# A nanobody against dihydrofolate reductase

An aspartate sat on a helix of the target, dihydrofolate reductase from Lactobacillaceae, a negative charge beside nonpolar leucine and phenylalanine side chains. The nanobody's CDR3 loop reached this patch, while CDR1 and CDR2 met loops nearby. All structures and binding outcomes described here were computed, and none was measured.

Target sequence: MTKIKMVWAEDRQHAIGKDGGIPWHMPDDLKLFRDETVNTLMIMGRPTWVSIGRPLPKRTTVVMTRQEDWTPSYPEVKVIHSIEEAKNLIAKEERDITIAGGAAVYREFMPYSTDLIITRVDGVIDGDTFVDEVDLTQFQLKSSEPHAKDDNHDYAFVVERYERI

Starting nanobody: QVQLVESGGGLVQAGGTLKLSCAASGSTSSLSRMAWYRQAPGKQRELVASITYTGTTKYADSVKGRFTISKDNAENTLYLRMNSLKPEDTAVYYCKAEKRLVAGLNEYWGQGTQVTVSS

A model of the two together, with the target as the first chain:
Amino acid sequence: MTKIKMVWAEDRQHAIGKDGGIPWHMPDDLKLFRDETVNTLMIMGRPTWVSIGRPLPKRTTVVMTRQEDWTPSYPEVKVIHSIEEAKNLIAKEERDITIAGGAAVYREFMPYSTDLIITRVDGVIDGDTFVDEVDLTQFQLKSSEPHAKDDNHDYAFVVERYERI
Amino acid sequence: QVQLVESGGGLVQAGGTLKLSCAASGSTSSLSRMAWYRQAPGKQRELVASITYTGTTKYADSVKGRFTISKDNAENTLYLRMNSLKPEDTAVYYCKAEKRLVAGLNEYWGQGTQVTVSS
Repeated sequence: MTKIKMVWAEDRQHAIGKDGGIPWHMPDDLKLFRDETVNTLMIMGRPTWVSIGRPLPKRTTVVMTRQEDWTPSYPEVKVIHSIEEAKNLIAKEERDITIAGGAAVYREFMPYSTDLIITRVDGVIDGDTFVDEVDLTQFQLKSSEPHAKDDNHDYAFVVERYERI
Repeated sequence: QVQLVESGGGLVQAGGTLKLSCAASGSTSSLSRMAWYRQAPGKQRELVASITYTGTTKYADSVKGRFTISKDNAENTLYLRMNSLKPEDTAVYYCKAEKRLVAGLNEYWGQGTQVTVSS
């Protein structure tokens, strides 16, 4: 069965961003995002798309927006306007699906997700953007991979992988 | 966006001290890392020192113990205090800021400031 994977990193208070960026230096977290989204159909909200600014190689980008008249500058980027359109697109897709944020898109796709890949950052940032706390009773923890703070990482973190029961 | 303006370069005798400044403006409150790079004539641009959002610093081996990177968050200014300068430190020094995004980094560079160390 095709997986619908939710991918994000959060601090101890569920913060995922600040001032349109992610205020931590953690290159392995960035590598994880790339590794999980390559060869997938990747769905994101328009604010997340605007921050990236270009299609990423080796994956298909889908932007979800309520704005019916919005178009991207790149013809290879697909646009959808509802969860129903997303479901239709996903039903035809043979690759796994990744949900890449932001908070509203994570919230809207949570009921349909099959897998969660959540990086638990061991700290508290002064964030302004948060994800909802996940009801983990619907999921089984499959792995928990700790990563120590080191010279290249501002925080220790744990990559937790969940599968829906 | 982020704009960076360096200052404080100049001519100094070997063994001398300089303090470089980099004024940052724009959307600066979530920058994940800032750094000083330098480029000597005919050489590649190299990292001199960096400081992360949490204040973790790194230094090139050639400047360790002589240079100090610091940041004033209230003034949005990055500093490089350079002590015991050598002619080999002669270069254009560049300020860099990094803003982490979901899928990558945006990099911002200043125009550079010349440092010349005479023997």

Numbering is sequential along each chain and follows no antibody scheme. Each trial mutated the parent sequence, meaning the best design up to that point.

## 1. R100K and L105F

Binder R100 formed a salt bridge with target D29, a backbone hydrogen bond with I22, and contacts with I22 and L30; binder L105 grazed L30. Predicted binding was far weaker after both were mutated. No reliable pose emerged, and the two effects could not be separated.

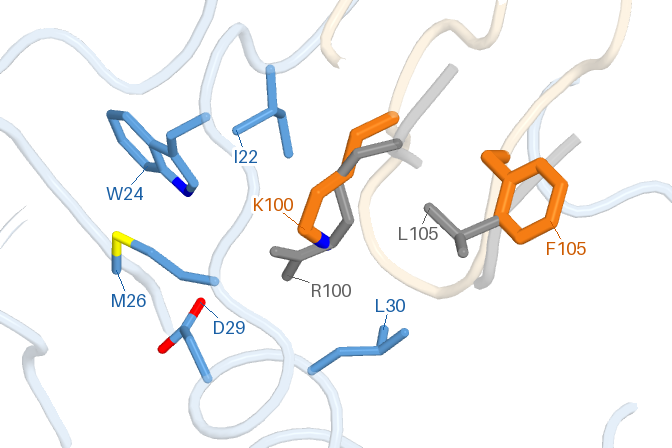
R100K and L105F near target D29 and L30, with old side chains gray, new ones orange and target residues blue. The close-ups each come from a single predicted structure, whose polar contacts are dashed; a bond that most other predictions lack is treated as absent in the text.

## 2. S30Y

Binder S30 hydrogen-bonded to the backbone of target K18 and nestled against K18 and G21. Tyrosine scored far below serine. The complex could not be modelled confidently, perhaps because the ring had too little room.

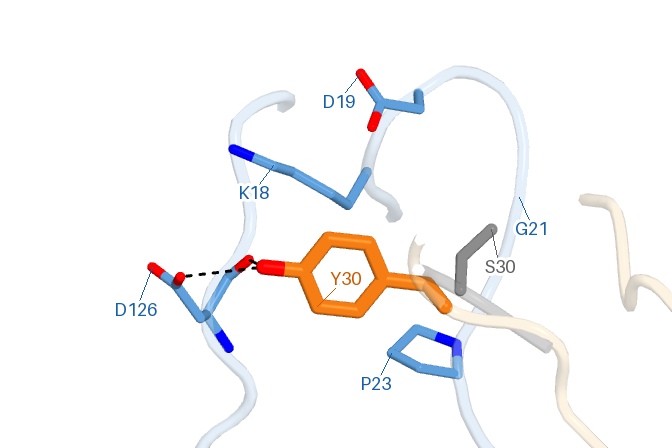
S30Y beside target K18, G21 and P23.

## 3. R100L and A103L

Leucines replaced binder R100, the partner of target D29, and binder A103, which touched target F33, I52 and L56. Predicted affinity was much lower, with no dependable pose. Losing the charge may have contributed, as may the added bulk at 103.

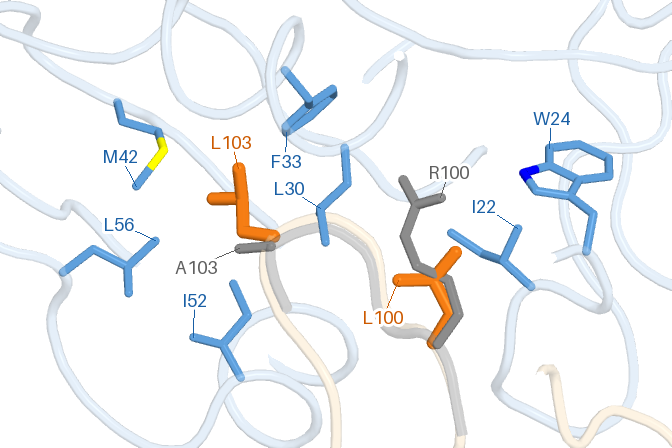
R100L and A103L among target I22, L30, F33 and L56.

## 4. K58L and E98T

Binder K58 hydrogen-bonded to target N152, while binder E98 only brushed target H25. The modelled interface deteriorated. Neither new residue kept a steady contact, making the lost hydrogen bond a plausible, though unisolated, cause.

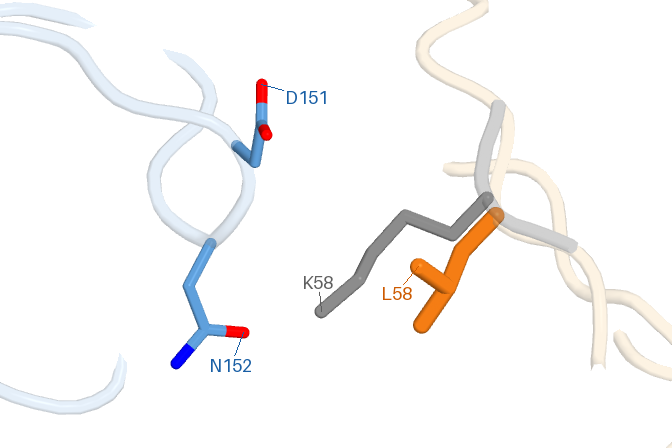
K58L beside target D151 and N152.

## 5. S27R

Binder S27 hydrogen-bonded to target D19. Arginine was predicted to be neutral and was not kept. It lay against D19 and formed a salt bridge, which apparently offered no more than the bond it replaced.

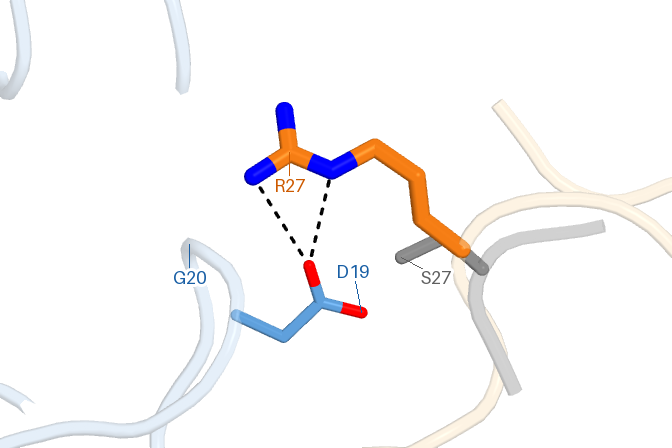
S27R beside target D19 and G20.

## 6. S29Y and R100M

Binder S29 also hydrogen-bonded to target D19, and binder R100 paired with target D29. The double mutant scored far below the parent sequence. Its placement was uncertain, though either mutation could have disrupted an interaction with an aspartate.

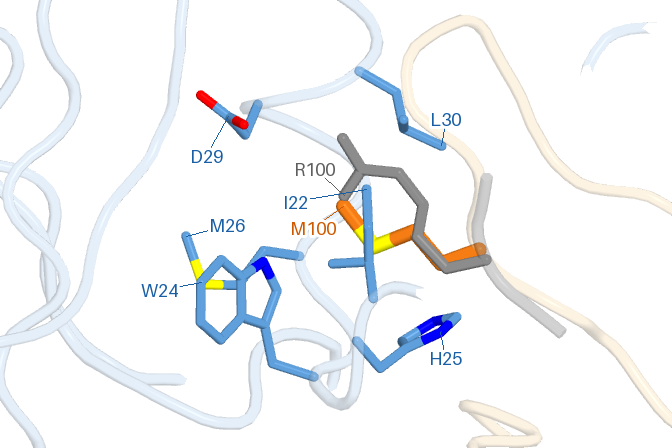
R100M near target I22, D29 and L30.

## 7. K99N and R100P

Binder K99 bonded to the backbone of target D19 and touched G21; binder R100 bonded backbone to backbone with target I22. The pair was predicted to be strongly deleterious and yielded no trustworthy pose. Proline lacks both a charge and a backbone NH, which may have been part of the cost.

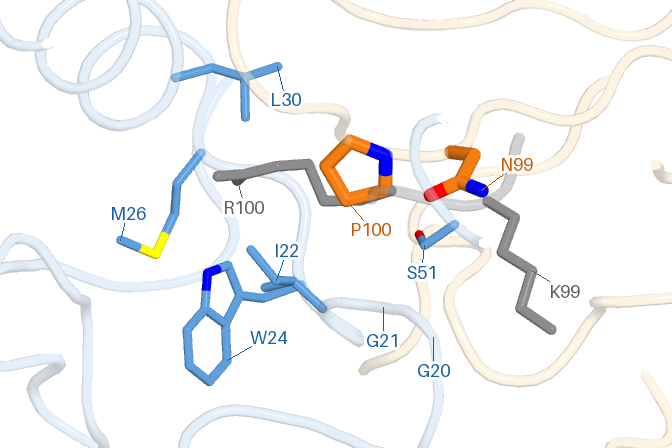
K99N and R100P near target G21, I22 and L30.

## 8. L101F

Binder L101 rested on target S51. With phenylalanine, predicted binding was stronger, and this variant became the parent sequence. The ring spread across target G20, G21, S51 and I52, probably because a flat side chain fitted well against exposed glycine backbone. Binder S30 and S32 also gained contact with target P23, although binder K99 and A103 drew away from target G21 and L56, respectively.

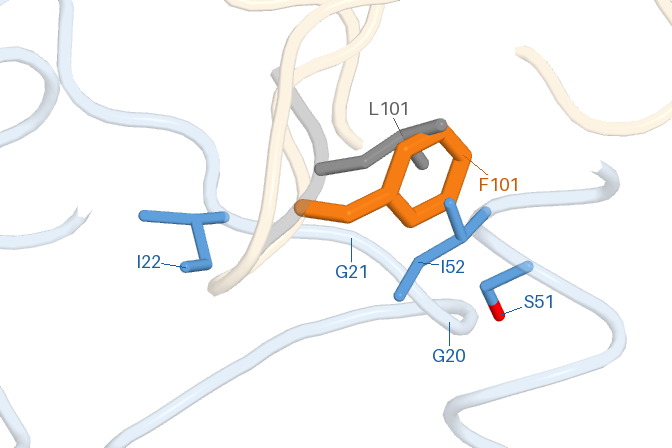
L101F among target G20, G21, S51 and I52.

## 9. S32F and T54L

Binder S32 now touched target P23, while binder T54 hydrogen-bonded to target D154 and lay against D154 and Y155. Predicted affinity fell sharply, and no convincing pose remained. Crowding at 32 and loss of the hydroxyl at 54 were both possible causes.

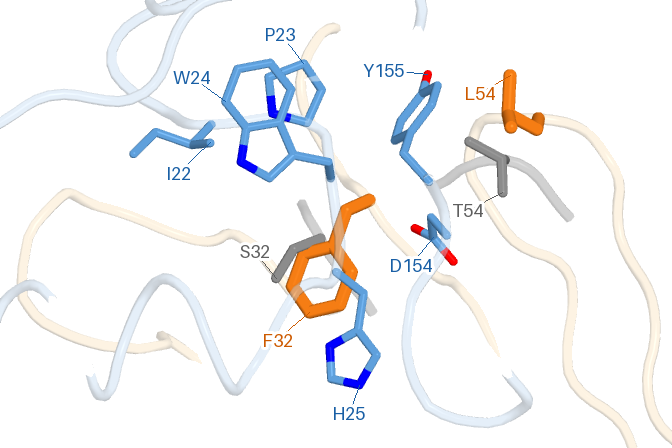
S32F and T54L near target P23, D154 and Y155.

## 10. R100L

Binder R100, which touched target I22 and L30 and paired with D29, was mutated alone. Leucine scored far below it. The backbone bond and the contacts with I22 and L30 survived, but the salt bridge vanished and binder F101 left target I52. Nonpolar contact alone seemed insufficient here.

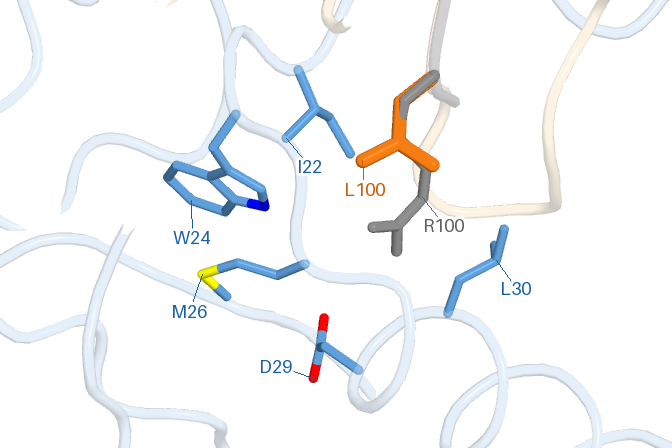
R100L beside target I22, D29 and L30.

## 11. R100K

Lysine replaced binder R100 opposite target D29, preserving the positive charge. Predicted binding was much weaker. Yet lysine retained the salt bridge and the backbone bond to target I22, and added a hydrogen bond to the M26 backbone. These contacts did not explain so large a loss; arginine's broad, flat guanidinium group may simply have fitted better.

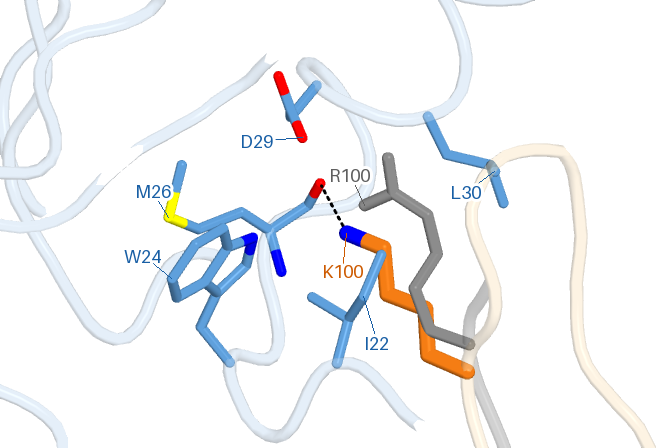
R100K beside target I22, M26 and D29.

## 12. S32I and R100N

Binder S32 lay against target P23, and binder R100 reached target D29. The modelled interface deteriorated severely, leaving no reliable pose. Asparagine, short and neutral, was probably a poor substitute for arginine, but isoleucine's share was unknown.

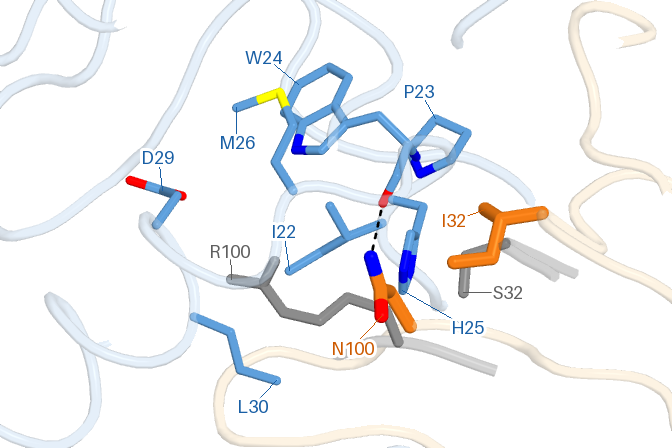
S32I and R100N near target I22, P23 and D29.

## 13. S27T and A103Y

Binder S27 hydrogen-bonded to the side chain and backbone of target D19, and binder A103 touched target F33. The variant had lower predicted affinity. Tyrosine reached target F33, M42, M44, I52 and L56 and made a backbone hydrogen bond to R34, while threonine touched D19 without bonding. The lost bonds, or strain from fitting the ring, may have outweighed the wider contact.

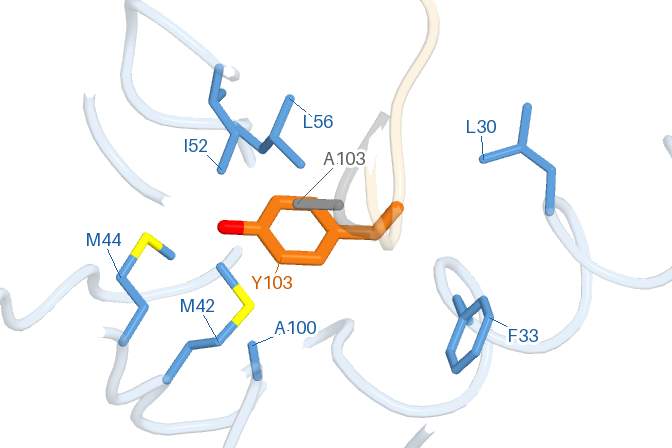
A103Y among target F33, M42, M44, I52 and L56.

## 14. T56M and N106M

Binder T56 scarcely reached target D154, whereas binder N106 hydrogen-bonded to target R54 and the S51 backbone. The modelled interface improved, and both mutations joined the parent sequence. M56 lay along target D151, N152 and H153, while M106 made no steady contact. Binder V102 and A103 regained target T48 and L56, respectively, as a few CDR1 and CDR2 contacts lapsed. Methionine's flexible reach at 56 was a plausible benefit, but neither mutation was tested alone.

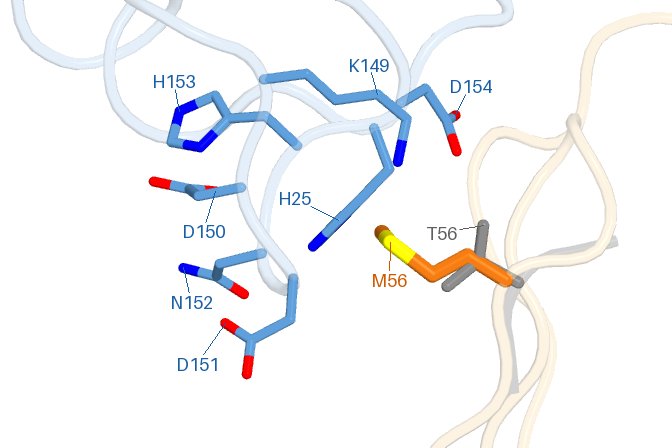
T56M beside target D151, N152, H153 and D154.

## 15. Y53N and T54I

Binder Y53 hydrogen-bonded to target K18 and rested on P23; binder T54 bonded to target D154. Together the mutations were predicted to be deleterious. Asparagine bonded to the P23 backbone instead, and isoleucine still touched D154 and Y155 but made no hydrogen bond. The lost ring and hydroxyl groups could each have mattered.

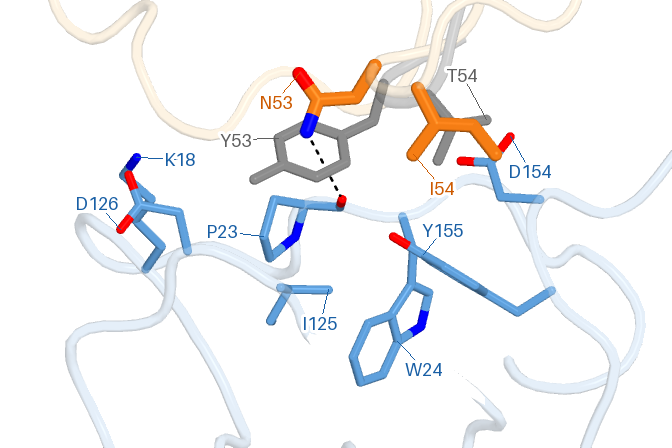
Y53N and T54I near target K18, P23, D154 and Y155.

## 16. K99Q and R100F

Binder K99 bonded to the backbone of target D19, and binder R100 paired with target D29. This variant scored far below the parent sequence. Glutamine held no steady contact, while phenylalanine kept the backbone bond and met target I22, H25, M26 and P27. That packing apparently could not make up for the missing polar interactions.

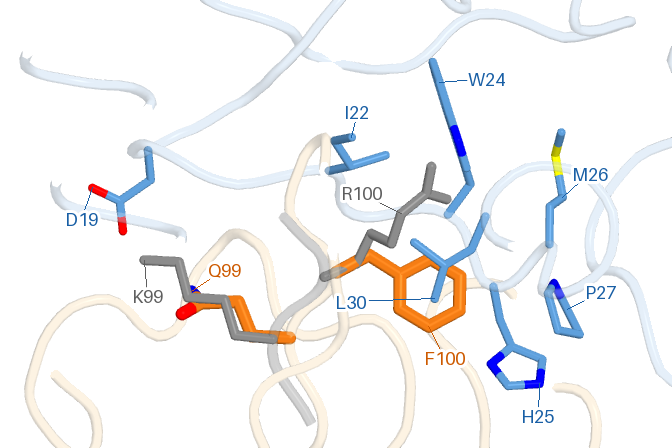
K99Q and R100F near target D19, I22, H25 and P27.

## The resulting design

The best design came from trial 14 and carried L101F, T56M and N106M. Its predicted binding was far stronger than that of the starting nanobody, and its interface was modelled with confidence.

Final sequence: QVQLVESGGGLVQAGGTLKLSCAASGSTSSLSRMAWYRQAPGKQRELVASITYTGMTKYADSVKGRFTISKDNAENTLYLRMNSLKPEDTAVYYCKAEKRFVAGLMEYWGQGTQVTVSS

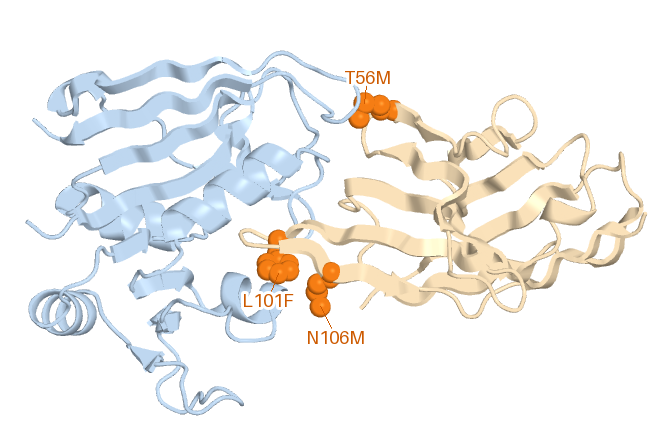
The final complex, with the target pale blue, the binder pale orange and the mutated side chains as orange spheres.

The predictions most clearly favored arginine at binder position 100, paired with target D29 and bonded through its backbone to I22. Every variant lacking it scored far lower, even with lysine as the only change. They also favored phenylalanine at 101, near target I52, and the methionine pair at 56 and 106, of which only M56 steadily touched the target. Binder V102 and A103 supplied compact nonpolar contacts with target F33.

Around this core, the favored designs kept small hydrogen-bonding residues at binder 29 and 30 against target D19 and K18, and binder Y53, T54 and K58 as partners for target K18, D154 and N152. The predictions argued against tyrosine at binder 30. More tentatively, because those mutations came in pairs, they also disfavored bulk at 32 or 103 and purely nonpolar side chains at 54 or 58.